The binder covered a mixed surface on its target, a DUF1993 domain-containing protein from Pseudomonadota: a set of helices bearing charged and aromatic side chains, the loops beside them, and two strands joined by a short turn. It was a helical minibinder of 73 residues.

Target sequence: MSLTLSQLAVPTLLNGLRRLSHVLEVGARHASEHGIDPATLIQARLAPDMLPLSAQIQRVSDTAKGTGERLSGVPSPKLADTETTFDELQARLAATIAYLESLTPEQVDSGAEREITLKFGKLGTRFNGVDYLLQFGLPNFHFHVVTAYDILRNQGVPVGKLDYLGPIGTPITE

Starting binder: MYKFVSKLLREIANVFAEFERSTSEKEKAALYAKAKEMGKGDKNLRIFFDALDELKNFEERLDQFKIFLEVFG

This is the structural model for those sequences.
């Protein structure tokens, strides 16, 4: 068994956060270049009953830092859901990235057998660290990253699949 | 039956964002009551808020709402 929780969780979350930061940068530049009020993008949503872009970013950050905290036991930063600008959303992503980068492999790997409980009122669920990551942490994180990407794309921001994926693997030259 | 109306959750989340900006316990109490009122027509939200009412303070209630939003938002 050579694959560890720290090898899966933190690099995956960091990559997604960095790609989202890149996609947001393209969005902000698009707004500036076309005279679009940034609030139009920040408050945009795919459907009337879905969260707007700002809230999607907040859910990305909360899921990422919550995953780090639940697996490692290291307290994550408290981030209020008050952002109204691209710069504030980028600062939130940067704070989340910095927190995850501060975690050691040993800290994260300690969570593999830890019982994790998500409790909301009288309801809730429990799983070990591996099941948490595979059933909730990563799926929920990517759901909101993709939704944020899709909101921007739907608004006319020129992002494509490679902006979301970033570089993959090692290029073959011959 | 157990469907959360996403628009309603979004509206409640906006009230809690305002709650997070507040520095007044009186204002926090009013905003919390507003959020409960908005959710009273939904069985699952009523059950959720009834459970939140048993918590010691607004900080704990906000923390539980954030987990709720993380799962259902």
């Amino acid at each position: 068994m050579s694959l560890t929780l720290s090898q899966l969780a933190v690099p995956t979350l960091l990559n997604g956060l960095r790609r989202l930061s890149h996609v947001l940068e393209v969005g902000a530049r698009h707004a500036s270049e076309h005279g679009i009020d940034p609030a139009t993008l920040i408050q945009a949503r795919l459907a009337p009953d879905m969260l707007p872009l700002s809230a999607q970013i907040q859910r990305v950050s909360d899921t990422a830092k919550g995953t780090g905290e639940r697996l490692s036991g290291v307290p994550s930063p408290k981030l209020a859901d008050t952002e109204t600008t691209f710069d504030e959303l980028q600062a939130r992503l940067a704070a989340t990235i910095a927190y995850l980068e501060s975690l050691t492999p040993e800290q994260v790997d300690s969570g593999a057998e830890r019982e994790i409980t998500l409790k909301f009122g009288k309801l809730g669920t429990r799983f070990n660290g591996v099941d948490y990551l595979l059933q909730f942490g990563l799926p929920n994180f990517h759901f909101h990253v993709v939704t944020a990407y899709d909101i921007l794309r739907n608004q006319g921001v020129p992002v494509g699949k490679l902006d979301y994926l970033g570089p993959i693997g090692t290029p073959i030259t011959e | 039956m157990y469907k959360f109306v996403s628009k309603l959750l979004r509206e409640i989340a906006n009230v809690f964002a305002e709650f997070e900006r507040s520095t007044s316990e009186k204002e926090k109490a009013a905003l919390y009551a507003k959020a409960k009122e908005m959710g009273k027509g939904d069985k699952n939200l009523r059950i959720f808020f009834d459970a939140l009412d048993e918590l010691k303070n607004f900080e704990e209630r906000l923390d539980q709402f954030k987990i709720f939003l993380e799962v259902f938002g």

All structures and outcomes here were computed, so they are plausible predictions that no experiment has checked. Each round made one or two swaps in the parent sequence, meaning the best binder up to that point.

## Round 1: Ala17His and Ile67Lys

Binder Ala17 grazed target Asp81 and Thr82, while Ile67 lay loosely against target Arg70, Leu118, Lys119 and Phe120. With both swaps, the modelled interaction got far weaker, and the parent sequence stayed. No reliable bound arrangement emerged. Placing lysine near a positive arginine and hydrophobic side chains may have been costly, but the bulkier histidine could also have interfered.

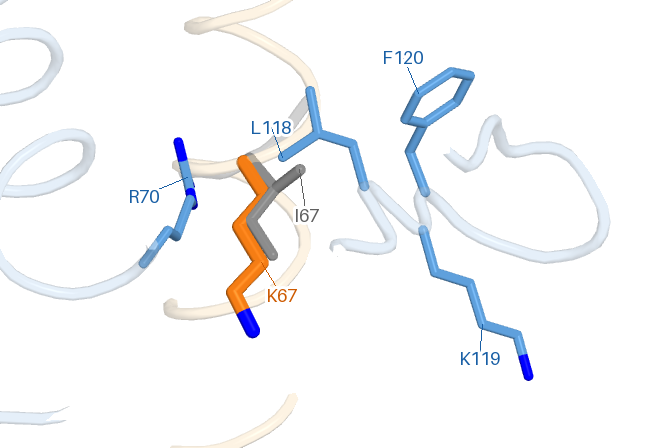
Ile67Lys laid onto the parent's pose, with the old side chain gray, the new one orange, and target Arg70, Leu118, Lys119 and Phe120 blue. Throughout, dashed lines are the polar contacts of just the one model drawn; a bond that most other predictions lack is treated as absent in the text.

## Round 2: Phe68Ala

This swap removed a binder ring that rested on target Phe120. Predicted binding was about the same, and the swap was not kept. Alanine hardly reached Phe120, suggesting that the ring had offered little net benefit.

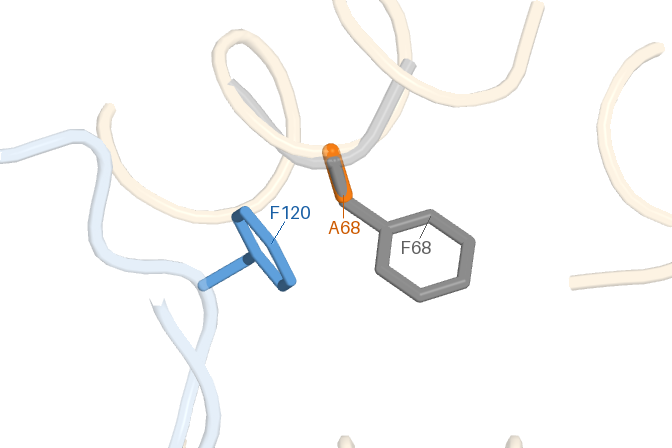
Phe68Ala beside target Phe120.

## Round 3: Val71Leu and Phe72Ser

Both original binder residues leaned on target Phe120, and Val71 also met target Phe136. The variant was expected to be a much weaker binder and was dropped. It could not be placed on the target with confidence. Serine may have removed needed hydrophobic cover, or leucine may have crowded the site.

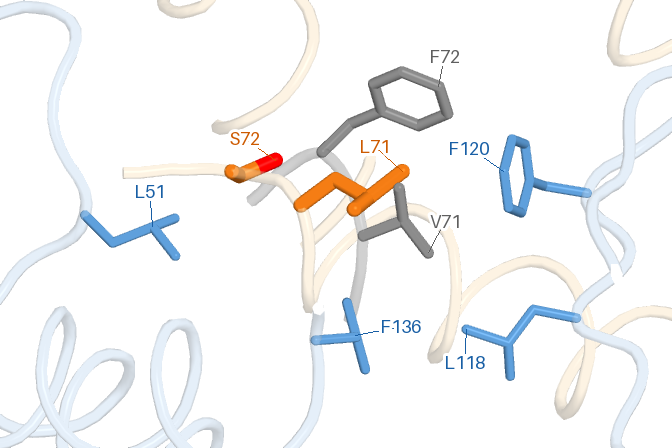
Val71Leu and Phe72Ser with target Leu51, Leu118, Phe120 and Phe136.

## Round 4: Arg10Val and Ala51Gly

Binder Arg10 touched target Leu51 and hydrogen-bonded to the backbone of target Pro48, but sat near another positive charge, target Arg45. Binder Ala51 rested on target Gly121. The modelled interaction got stronger, and both swaps entered the parent sequence.

Val10 settled against target Asp49 and Met50, while Gly51 only brushed the target's turn. Nearby, binder Ile47 gained contact with target Leu123, and binder Asp50 and Glu54 reached target Lys122, the latter through a salt bridge. Valine may have relieved repulsion, and glycine may have let the turn approach, but their contributions could not be separated.

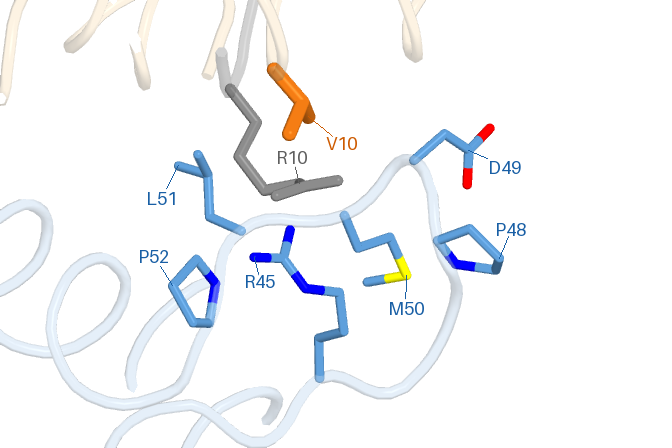
Arg10Val among target Arg45, Pro48, Asp49, Met50 and Leu51.

## Round 5: Lys7Phe and Glu70Arg

Binder Lys7 skimmed target Asp49. Binder Glu70 formed a salt bridge with target Arg70, touched target Phe136 and hydrogen-bonded through its backbone to target Asn140. Predicted binding became far weaker, so neither swap stayed.

Phe7 lay against target Pro48 and Asp49. The new arginine kept the Phe136 and Asn140 contacts and paired with target Asp62, but stood close to target Arg70. Turning that attraction into repulsion probably hurt, though Phe7 may have contributed.

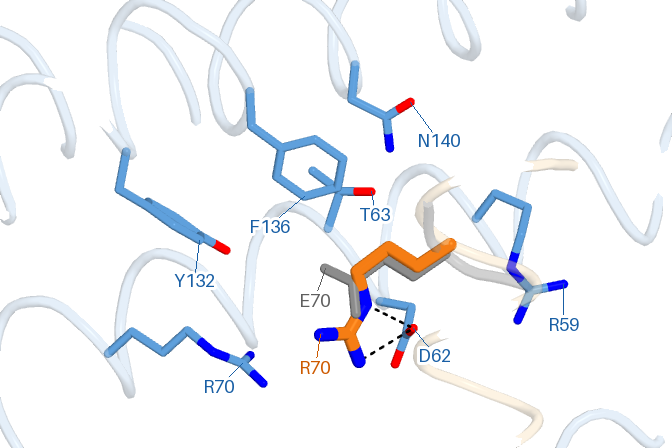
Glu70Arg with target Asp62, Arg70, Phe136 and Asn140.

## Round 6: Phe48Trp

Phe48, in the binder's third helix, sat against target Phe120. Enlarging it made the modelled interaction weaker, and phenylalanine was retained. Tryptophan still met Phe120, but binder Lys66 lost its packing against target Asp81. The larger ring may have nudged the binder out of position.

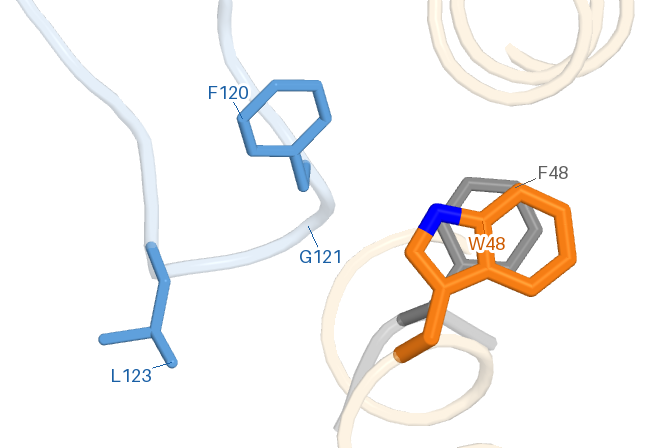
Phe48Trp near target Phe120, Gly121 and Leu123.

## Round 7: Gln64Thr

Binder Gln64 hydrogen-bonded to the backbone of target Gly121. The threonine variant was expected to bind about equally well and was not adopted. Thr64 leaned on target Phe120 instead, perhaps trading the hydrogen bond for packing of similar value.

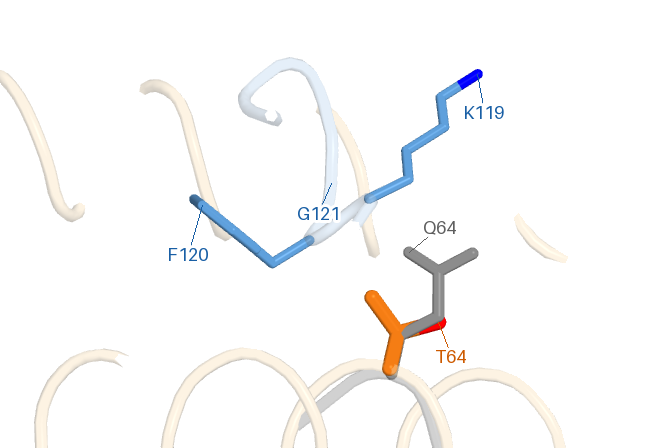
Gln64Thr alongside target Lys119, Phe120 and Gly121.

## Round 8: Tyr2Leu

Near the binder's amino terminus, Tyr2 lay across target Phe120 and Leu123. The swap left the modelled interaction essentially unchanged, and the parent sequence stood. Leucine made no lasting target contact, so the tyrosine's packing seemed dispensable here, although a contact gained between binder Arg21 and target Thr82 may have compensated.

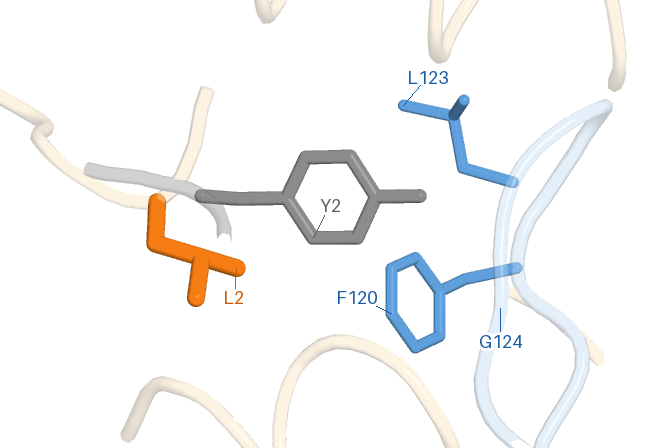
Tyr2Leu with target Phe120, Leu123 and Gly124.

## Round 9: Phe68Leu

Binder Phe68, still resting on target Phe120, now became leucine. This variant was expected to be a stronger binder and became the parent sequence. Leu68 kept the Phe120 contact, while binder Val10 and Leu69 both reached target Leu51. Leucine plausibly supplied packing that alanine lacked, without the bulk that made phenylalanine an awkward fit.

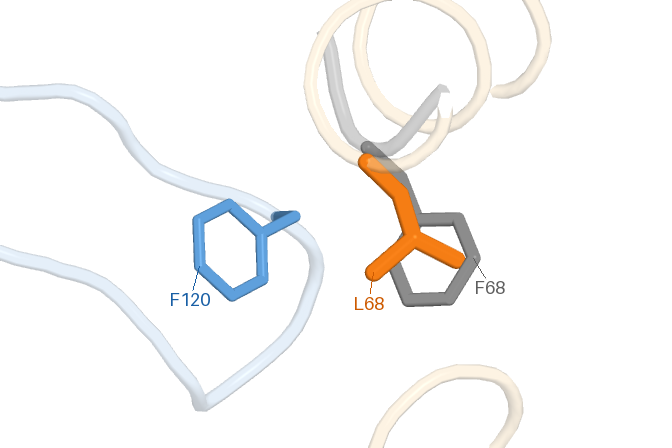
Phe68Leu against target Phe120.

## Round 10: Lys66Tyr and Leu68Trp

Binder Lys66 made a salt bridge with target Asp81, and Leu68 touched target Phe120. The modelled interaction got much weaker, and the pair was discarded. Both new rings met the same partners, but the salt bridge vanished, as did the contacts of binder Val10 and Leu69 with target Leu51. Lost charge pairing and excess bulk were both plausible causes.

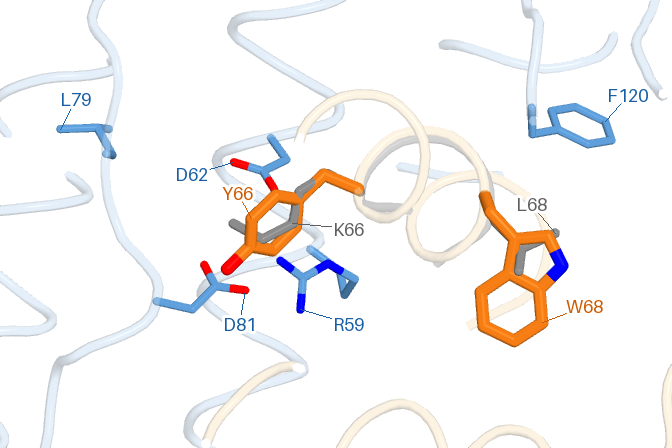
Lys66Tyr and Leu68Trp with target Arg59, Asp62, Leu79, Asp81 and Phe120.

## Round 11: Met1Leu and Phe72Tyr

Binder Met1 had no consistent partner, whereas Phe72 rested on target Phe120. Predicted binding held level, leaving the parent sequence as it was. Leu1 just reached target Thr125, and Tyr72 preserved the Phe120 contact, as might be expected of so similar a ring.

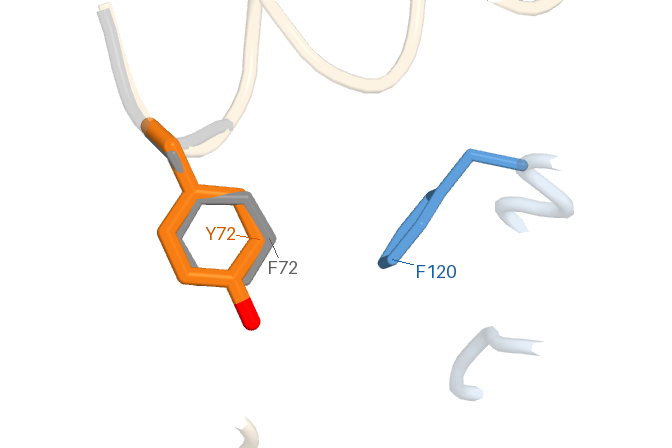
Phe72Tyr next to target Phe120.

## Round 12: Ile47Glu and Phe72Tyr

Binder Ile47 lay against target Leu123, and Phe72 against target Phe120. Together the swaps made the modelled interaction stronger, and both were carried forward.

Both contacts survived, and the backbone of Glu47 formed a hydrogen bond with that of target Lys122. The neutral result with Tyr72 in round 11 hinted that Glu47 mattered more, but neither was tested alone. Since the new bond joined two backbones, any help it received from the glutamate side chain was probably indirect.

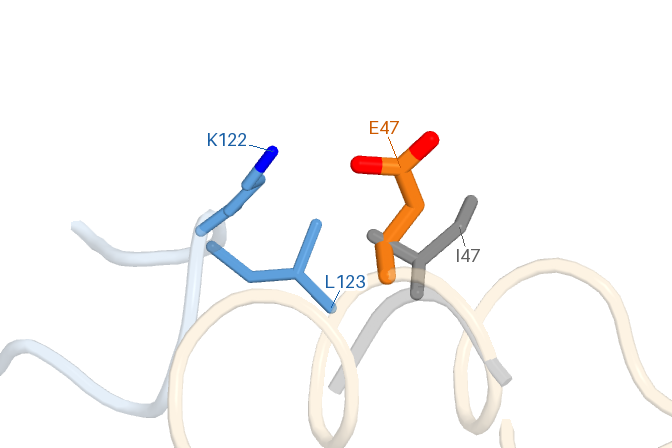
Ile47Glu beside target Lys122 and Leu123.

## Round 13: Arg21Glu and Gly73Lys

Binder Arg21 made only glancing contact with target Thr82, as did the terminal Gly73 with target Leu51 and His144. The result was expected to be a weaker binder and was set aside.

Glu21 remained peripheral, while Lys73 met target Leu51 and hydrogen-bonded to the backbone of target Asp49. However, binder Tyr2 and Glu47 lost their hydrogen bonds to target Gly124 and Lys122, respectively. Gains on one side may have come at the expense of the other.

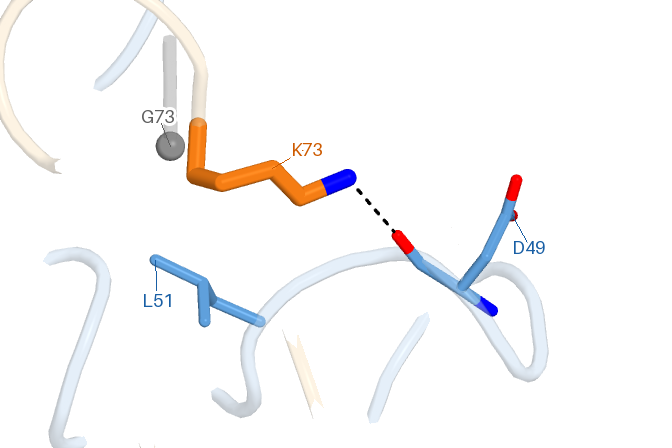
Gly73Lys with target Asp49 and Leu51.

## Round 14: Ile67Leu

Binder Ile67 nestled against target Leu118. Changing it to its isomer weakened the modelled interaction, so isoleucine stayed. Leu67 touched target Lys119 and Phe120 as well as Leu118, yet binder Tyr2 and Glu47 again lost their hydrogen bonds. The different branching may have shifted how the binder sat on the strands.

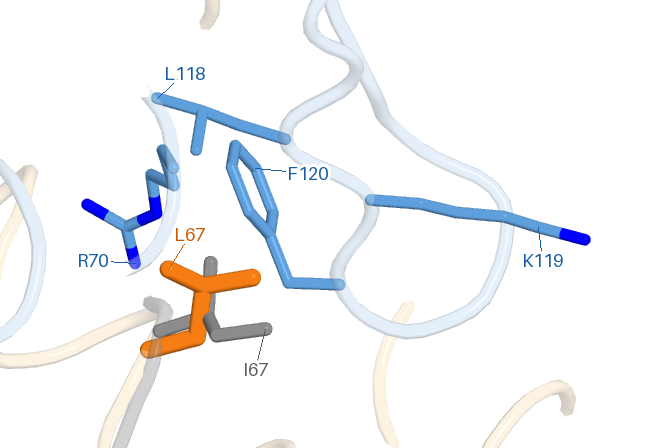
Ile67Leu among target Arg70, Leu118, Lys119 and Phe120.

## Round 15: Val10Ser and Val71Arg

Binder Val10 rested on target Asp49 and Met50, and Val71 on target Phe136. Predicted binding was far weaker, and both valines were retained. Ser10 exchanged its packing for a hydrogen bond to target Arg45, while Arg71 still met Phe136. The cost could have come from lost hydrophobic contact, from a charge in a largely nonpolar spot, or from both.

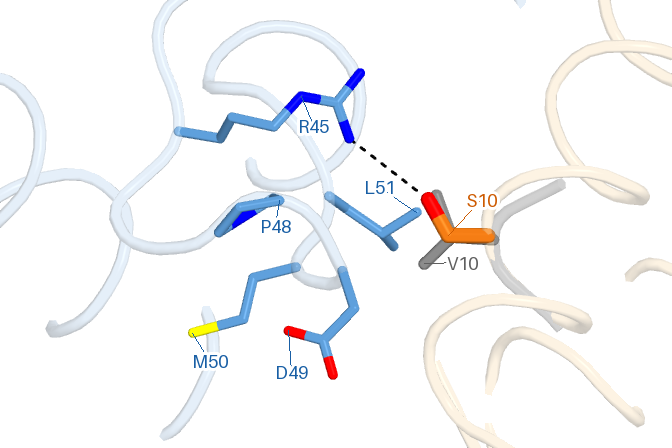
Val10Ser near target Arg45, Asp49 and Met50.

## Round 16: Val10Asn and Glu20Leu

Binder Val10 again began on target Asp49 and Met50. Binder Glu20 touched target Ala80 and Asp81, hydrogen-bonding to the latter's backbone despite their like charges. The modelled interaction got much weaker, and the variant was rejected.

Asn10 kept only Asp49, and Leu20 only Asp81, without the hydrogen bond. Removing the repulsion apparently did not make up for these losses, though neither swap could be blamed alone.

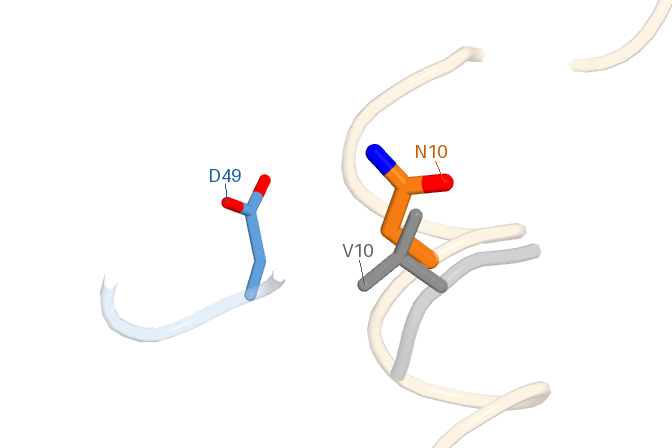
Val10Asn beside target Asp49, with the old binder laid onto the new pose.

## What the predictions favored

The best design came from round 12 and carried Arg10Val, Ile47Glu, Ala51Gly, Phe68Leu and Phe72Tyr. It was expected to be a far stronger binder than the start, and its interface was predicted with confidence.

Final binder: MYKFVSKLLVEIANVFAEFERSTSEKEKAALYAKAKEMGKGDKNLREFFDGLDELKNFEERLDQFKILLEVYG

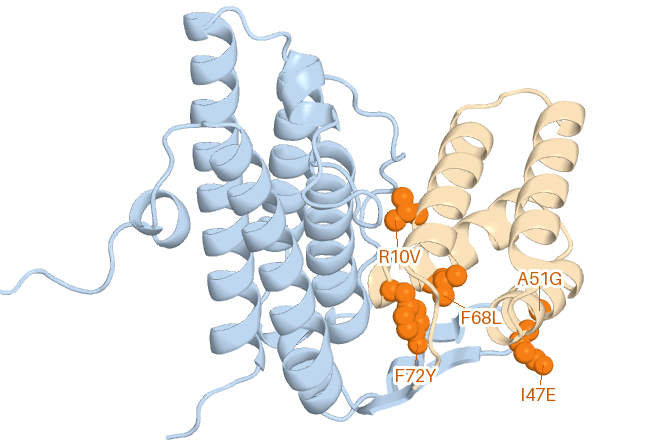
The final complex, with the target pale blue, the binder pale orange and side chains that differ from the start as orange spheres.

The predictions favored a closely fitted hydrophobic face over target Leu118, Phe120 and Phe136. The binder supplied it with Phe48, Ile67, Leu68, Val71 and an aromatic ring at 72. Polar contacts surrounded this face: binder Glu70, Lys66 and Glu54 formed salt bridges with target Arg70, Asp81 and Lys122, respectively, and binder Glu20 and Glu47 bonded to the target's backbone. A small hydrophobic residue at binder position 10 and glycine at 51 were favored as a pair, while positions 1, 2 and 64 tolerated the swaps tried.

The clearest things to avoid in the binder were tryptophan at 48 and leucine at 67. Paired swaps also argued, less directly, against positive charge at 67, 70 or 71, polar residues at 10, tryptophan at 68 and serine at 72. Added contacts did not ensure stronger predicted binding, particularly when the hydrogen bonds around the target's turn were lost.